The starting design was a helical minibinder that lay against its target, a DinB-like domain-containing protein from Spirochaetales, through its first and third helices.

Target: MKENYIKQFEQFYRMFSDIVNGFSDDAWVSVGHKLTVPQKLSFHILQSTKFYMTDTSNFEECNGNTGLCHDYKIDNNFSIKKEEIIINIKKQYEKIKNWIENIDLNEKNEKFPWTGKDIESVVIFISRHSYYHLGELNCLLNENLLGEGDDFFAHNIW

Starting design: MTKAERWIKINQAMYDFSKEFGIGNDDDELIAEFLREKFADDNLSDDEFESVFKAAKYTLRIMQ

Modelled complex:
Amino acid sequence: MKENYIKQFEQFYRMFSDIVNGFSDDAWVSVGHKLTVPQKLSFHILQSTKFYMTDTSNFEECNGNTGLCHDYKIDNNFSIKKEEIIINIKKQYEKIKNWIENIDLNEKNEKFPWTGKDIESVVIFISRHSYYHLGELNCLLNENLLGEGDDFFAHNIW
Amino acid sequence: MTKAERWIKINQAMYDFSKEFGIGNDDDELIAEFLREKFADDNLSDDEFESVFKAAKYTLRIMQ
Repeated sequence: MKENYIKQFEQFYRMFSDIVNGFSDDAWVSVGHKLTVPQKLSFHILQSTKFYMTDTSNFEECNGNTGLCHDYKIDNNFSIKKEEIIINIKKQYEKIKNWIENIDLNEKNEKFPWTGKDIESVVIFISRHSYYHLGELNCLLNENLLGEGDDFFAHNIW
Repeated sequence: MTKAERWIKINQAMYDFSKEFGIGNDDDELIAEFLREKFADDNLSDDEFESVFKAAKYTLRIMQ
């Protein structure tokens, strides 16, 4: 079970990296609307996964404006470079791999009740939620490339 | 209450809020009223309640 989840995330982060790299620097800052923009979607995927893996010891640092729990969704000045997203994609794969290796999948989930009854439900939710938003990001890329882009899902199926 | 217990209570409250008032509801006054009721027995200071409210709003946004 754990190796299957780790393999799925390895494939996910390769696809995520390819899609982010697929944006030109101009498109990275200019395409999309409101919350459906490359910078915020990419950061949201990373931050939401971090949220679900996070120990609650950092609760007070999550005040919405600074630190680990920056509320980028309401920050009109939010900006992050593609290169920083790519670096964090690589770091987060290693972190989630280590996290999955060390959790008890059968442990009761009290922290995130909308994800299911046990920690395995949280792992499945992270995967489902991350792919949902990656699909949105991929759509932005393909619309910007007028359908001439590569099939990054097929490139990373292995 | 520990920091962990408070965070769990916030997350449970926002799950309950979303079920009652709809996924994506972000009405600040309604959320604050709901949180005041959920935390009534915890004797939060004004500063503590503001921290709870900010964390709750973050939870609602990051869930999506």

No binding was measured; every structure and outcome here is a computed prediction.

On helix 1, W7 rested among target F51, T54, T56, F59 and F112, N11 hydrogen-bonded to the target's K111 backbone, and Y15 covered target P113 and W114. On helix 3, Y58 and I62 shared target F51, R61 formed a salt bridge with target D71, and T59 and M63 met target W114. The backbone of the terminal Q64 hydrogen-bonded to target H129 and H133.

## Trial 1

Predicted binding strength for R6V/W7I/Y58L was lower than for the starting design. Position 6 made no steady contact either way. I7 kept only target F59 of the tryptophan's partners, and L58 merely grazed the target. Shrinking both aromatics together probably left target F51 poorly covered.

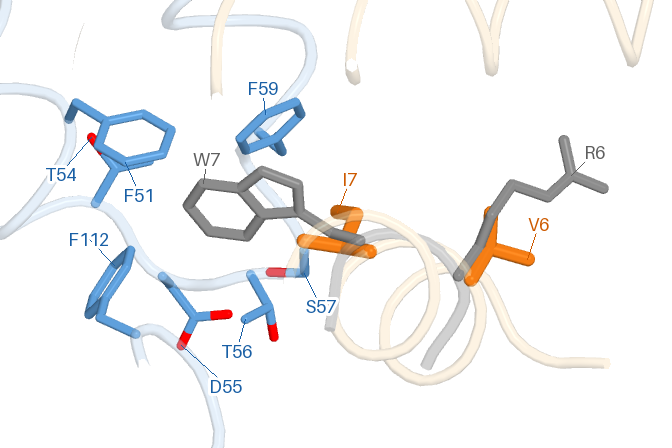
W7I and R6V near target F51, T56 and F59, with old side chains gray, new ones orange and target residues blue. Here and below, any dashes link polar atoms that lie close in one sampled model; the discussion ignores those that don't recur across predictions.

## Trial 2

Y58L/R61L appeared to improve predicted binding and became the running best. With W7 present, L58 settled against target F51, F59 and L68. L61 gave up the salt bridge to target D71 and lay along target Y72 and K73. Nonpolar contact may have outweighed an exposed ion pair, though neither substitution was isolated.

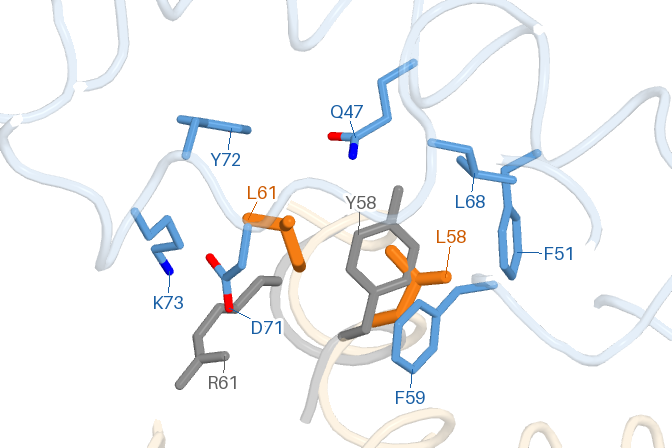
Y58L and R61L with target F51, L68, D71 and Y72.

## Trial 3

When N11I/Y15F/K54H was introduced, predicted binding declined sharply. The variant could not be placed reliably. K54 had made no steady contact and phenylalanine preserves the ring at 15, so I suspect N11I, whose side chain cannot hydrogen-bond to the target's K111 backbone.

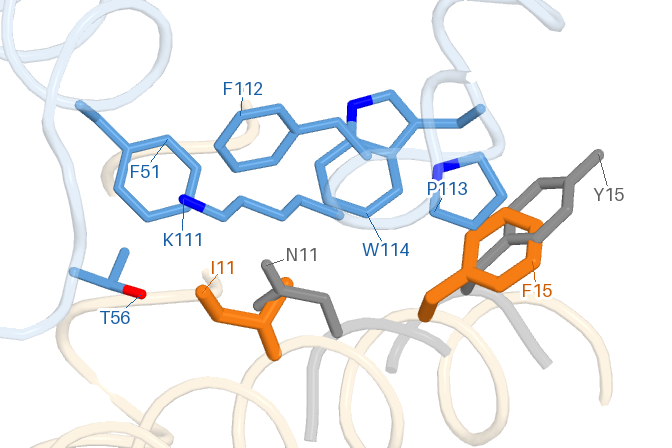
N11I and Y15F near target K111, P113 and W114.

## Trial 4

Modelled binding strength for L58R/T59N/Q64N was far lower than for the running best. No dependable pose emerged. Possible costs were a charge where L58 had met target F51, F59 and L68, the loss of T59's methyl beside target W114, and a shorter reach from position 64 to target K73.

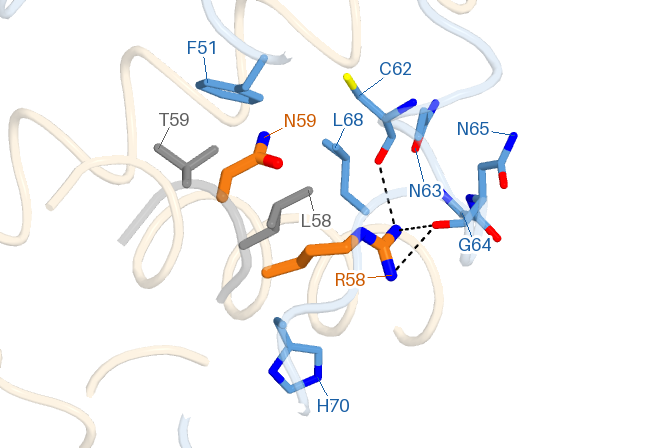
L58R and T59N near target F51, C62 and L68.

## Trial 5

I8V/N11D/K54Q appeared to impair predicted binding severely. The binder's placement was uncertain. Valine offers less surface to target E110 and K111, and aspartate, although shaped like asparagine, cannot donate a hydrogen bond to a backbone carbonyl, which may be what N11 had done.

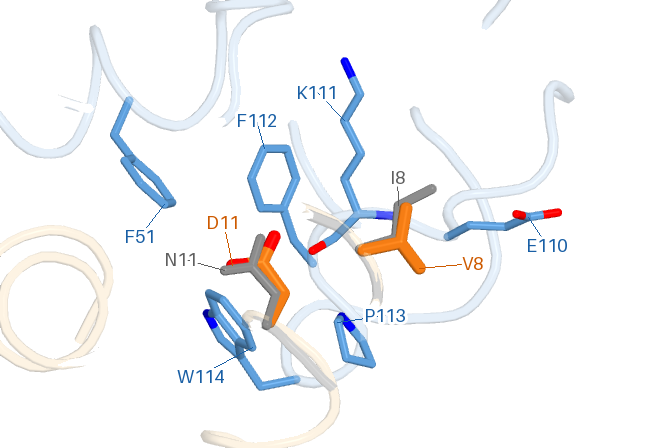
N11D and I8V laid onto the earlier design's pose, near target E110, K111 and W114.

## Trial 6

With K3Y/W7I, predicted binding held about steady, and the running best was retained. I7 again touched only target F59, while Y3 leaned on target F59 and E60, where the lysine had only brushed the surface. Either the tyrosine compensated, or the tryptophan mattered less than its broad footprint suggested.

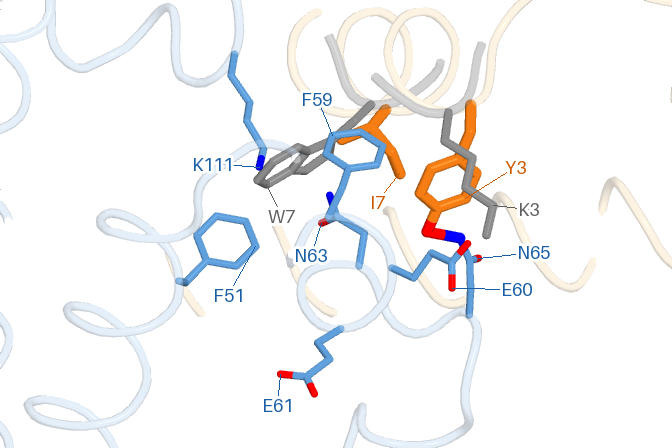
W7I and K3Y with target F51, F59 and E60.

## Trial 7

Computed binding strength for W7P/L58V/T59N fell far below that of the running best. There was no trustworthy pose to inspect. Proline lacks a backbone NH and could have distorted helix 1, while valine and asparagine, both poor helix formers, would offer less nonpolar surface to target F51 and W114.

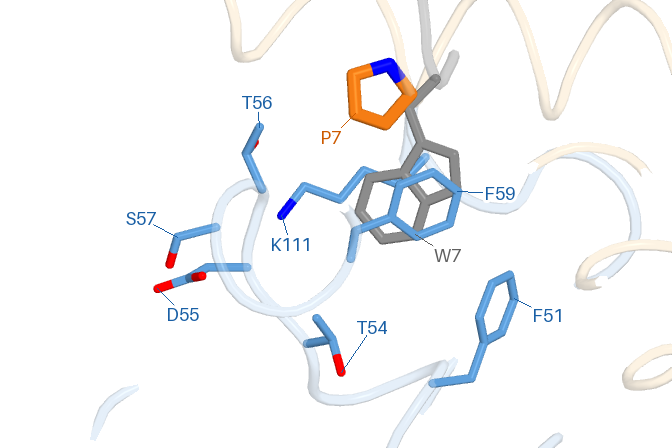
W7P near target F51, T56 and F59.

## Trial 8

N11Y/L61M appeared to weaken predicted binding greatly. The complex was too uncertain to read. Methionine is a mild replacement for leucine beside target Y72, so the likelier cause was a bulky ring in the space N11 had occupied between target K111 and W114.

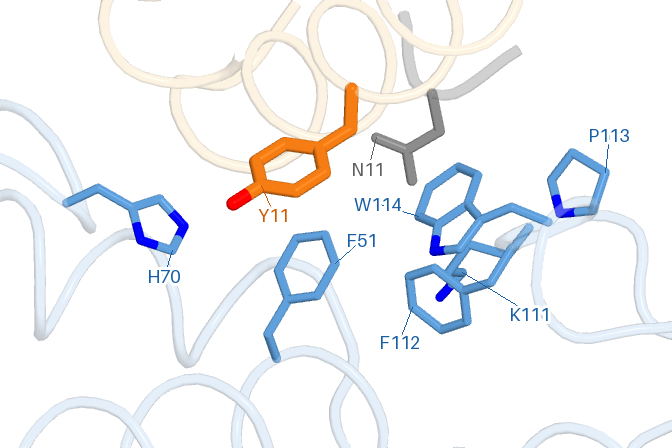
N11Y near target K111, F112 and W114.

## Trial 9

When Y15I/L61F/I62Y was introduced, modelled binding declined. I15 stayed on target P113 and W114, although binder Q12 lost P113. F61 additionally reached target H44, and Y62 hydrogen-bonded to target Y72 and the L68 backbone. The interface looked richer, so the contacts do not explain the decline.

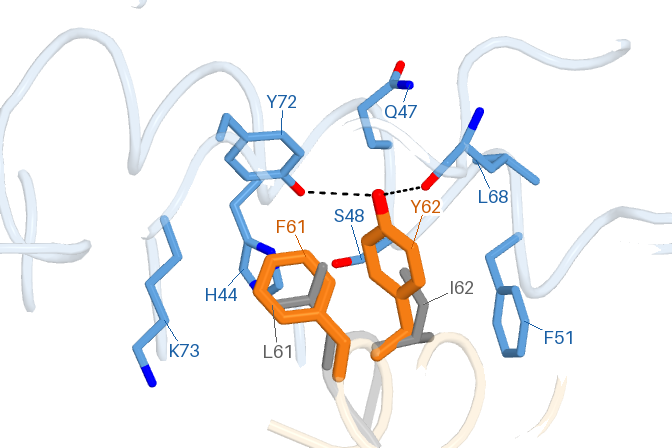
I62Y and L61F with target H44, F51, L68 and Y72.

## Trial 10

Predicted binding strength for R6L/S18A/L58H was higher, making it the running best. Unlike arginine, L6 engaged target F59, and binder I10 and A55 joined it there. H58 kept target F51 and L68, added C62 and C69, and hydrogen-bonded to the L68 backbone. Position 18 stayed off the interface. Both the nonpolar cluster and a ring able to hydrogen-bond plausibly helped.

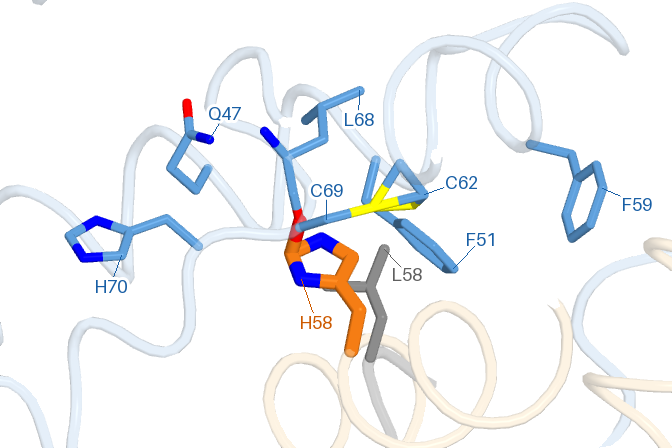
L58H with target F51, C62, L68 and C69.

## Trial 11

W7E/A56G/I62M appeared to strengthen predicted binding and was carried forward. E7 left the target's aromatic patch and hydrogen-bonded to target S57 and the N58 backbone. The flexible M62 kept target S48 and F51 and added Q47 and Y72. Position 56 made no steady contact, but the backbones of binder S51 and A55 gained hydrogen bonds to target N63 and N58, respectively. The gain may reflect a resettling of the whole interface.

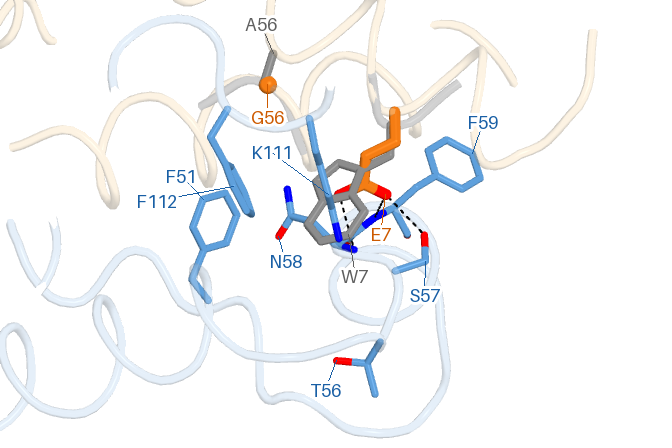
W7E and A56G with target F51, S57, N58 and K111.

## Trial 12

On introducing N11M/Y15W/L61D, predicted binding declined. M11 touched target F51, K111 and W114 but lost the backbone hydrogen bond, and binder E7 lost its bonds too. W15 kept the tyrosine's partners, while D61 traded target Y72 for a salt bridge with target K73. The new contacts apparently did not repay those losses.

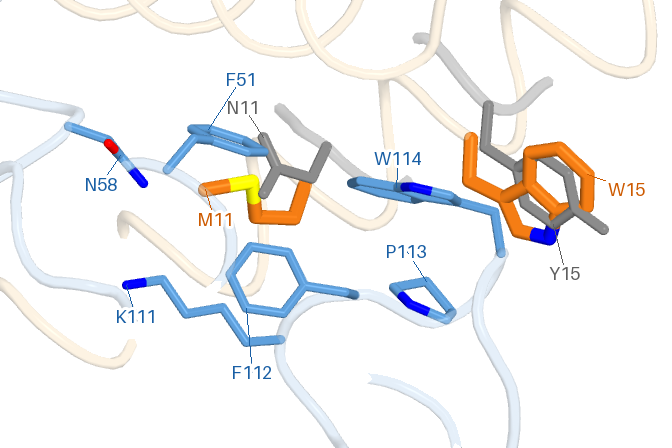
N11M and Y15W with target K111, P113 and W114.

## Trial 13

Modelled binding strength for I8V/L61K was lower than for the running best. V8 drew back from target E110. K61 kept target Y72 and paired with target D71, but binder K57 lost its own bridge to D71, as did binder D26 to target K73. The lysine seems to have displaced an existing ion pair.

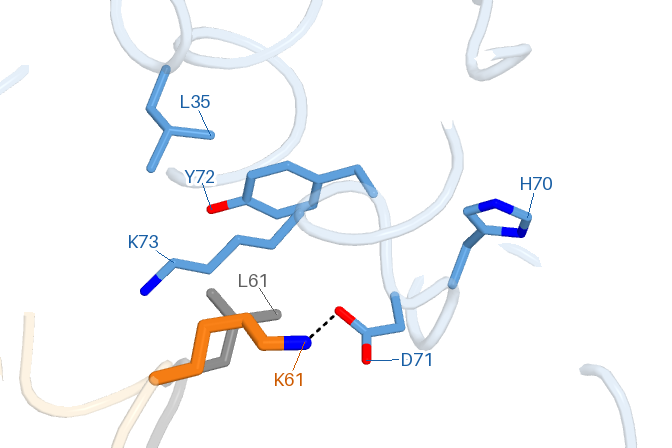
L61K with target D71, Y72 and K73.

## Trial 14

E7D/Y15L appeared to have little effect on predicted binding and was not kept. L15 covered target P113 and W114 as tyrosine had. The shorter D7 touched only target K111, and binder K3 and L6 lost target E60 and F59. That this cost so little suggests E7's hydrogen bonds were not essential.

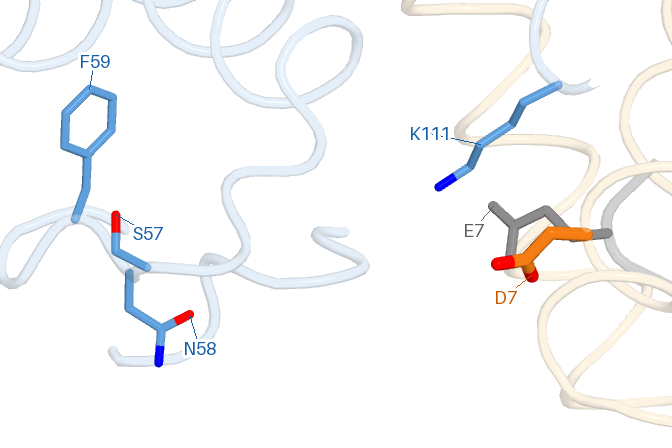
E7D with target S57, N58 and K111.

## Trial 15

When K3M/H58F/M63K was introduced, computed binding dropped steeply. M3 exchanged the salt bridge with target E60 for contact with target F59. F58 fitted the histidine's site but could not hydrogen-bond to target N58, and binder S51 and A55 lost their backbone bonds. K63 still met target W114, bringing a charge to what may be a sheltered spot.

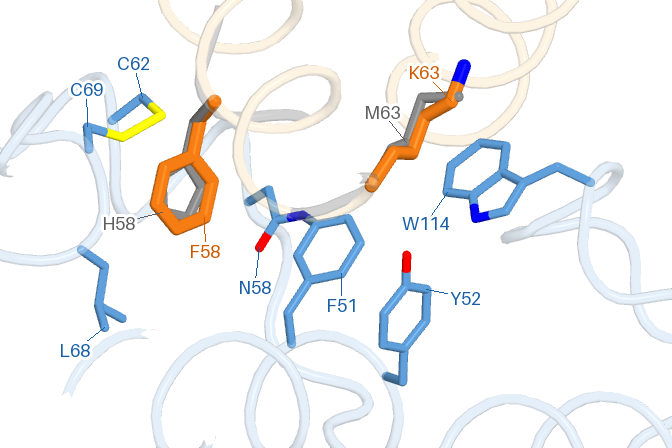
H58F and M63K with target F51, N58, C69 and W114.

## Trial 16

Predicted binding strength for N11L/A55L/L61W was far lower than for the running best. L11 lost target W114 and the bond to the K111 backbone. L55 kept target F59, but its backbone no longer bonded to target N58. W61 spread onto target L35 and H44. The added bulk may have shifted the binder, since L6 and E7 also lost contacts.

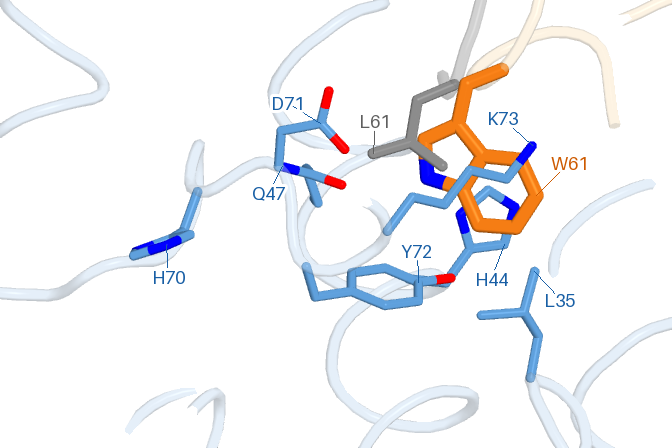
L61W with target L35, H44, Y72 and K73.

## Trial 17

E7S/K57P/M63F appeared to impair predicted binding heavily. S7 had no lasting contact, and binder K3, L6 and I8 lost partners too. F63 stayed on target W114. P57 removed the salt bridge to target D71 and probably strained helix 3 just before H58.

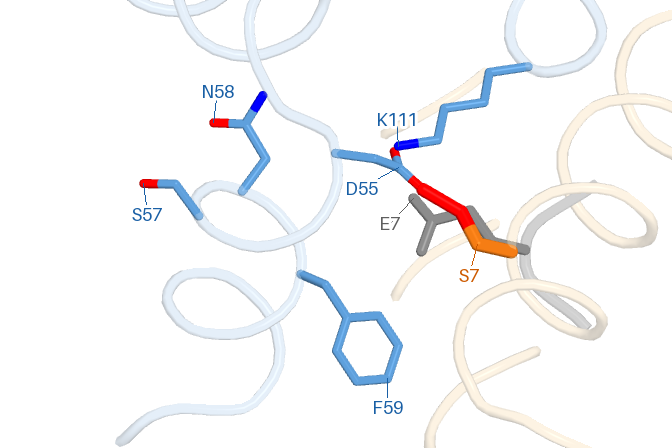
E7S near target S57, N58 and K111.

## What this target wants

The best design overall came from trial 11 and carried R6L/W7E/S18A/A56G/Y58H/R61L/I62M. It was predicted to bind far better than the start, with a confidently modelled interface.

Final design: MTKAELEIKINQAMYDFAKEFGIGNDDDELIAEFLREKFADDNLSDDEFESVFKAGKHTLLMMQ

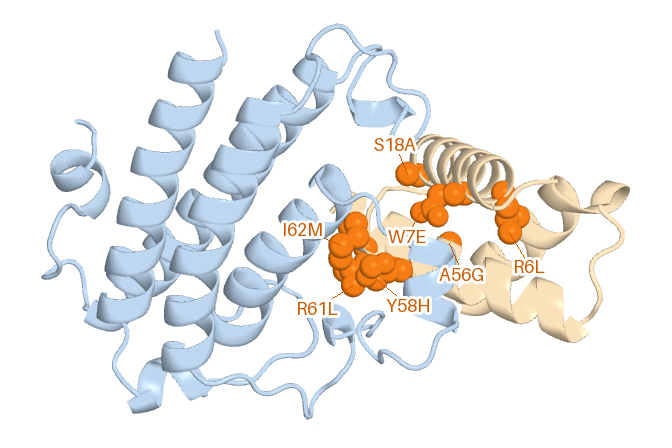
The final complex, with the target pale blue, the binder pale orange and side chains that differ from the start as orange spheres.

Substitutions always came in groups, so preferences at single positions are inferences. On helix 1, the predictions favor nonpolar L6 and I10 around target F59, isoleucine at 8, and asparagine at 11 bonded to the target's K111 backbone; every variant that replaced N11 fared worse. Position 15 needs to cover target P113 and W114, which tyrosine or leucine could do, and position 7 accepted an acid in place of tryptophan.

On helix 3, they favor a histidine at 58 that both packs and hydrogen-bonds, leucine at 61 along target Y72, methionine at 62 against target F51, and T59 and M63 beside target W114. Around this core, K3, D26 and K57 pair with target E60, K73 and D71, respectively, and Q64 reaches target H129 and H133. The predictions disfavor prolines within the helices and charged or aromatic residues at 61, and they did not reward extra contacts for their own sake.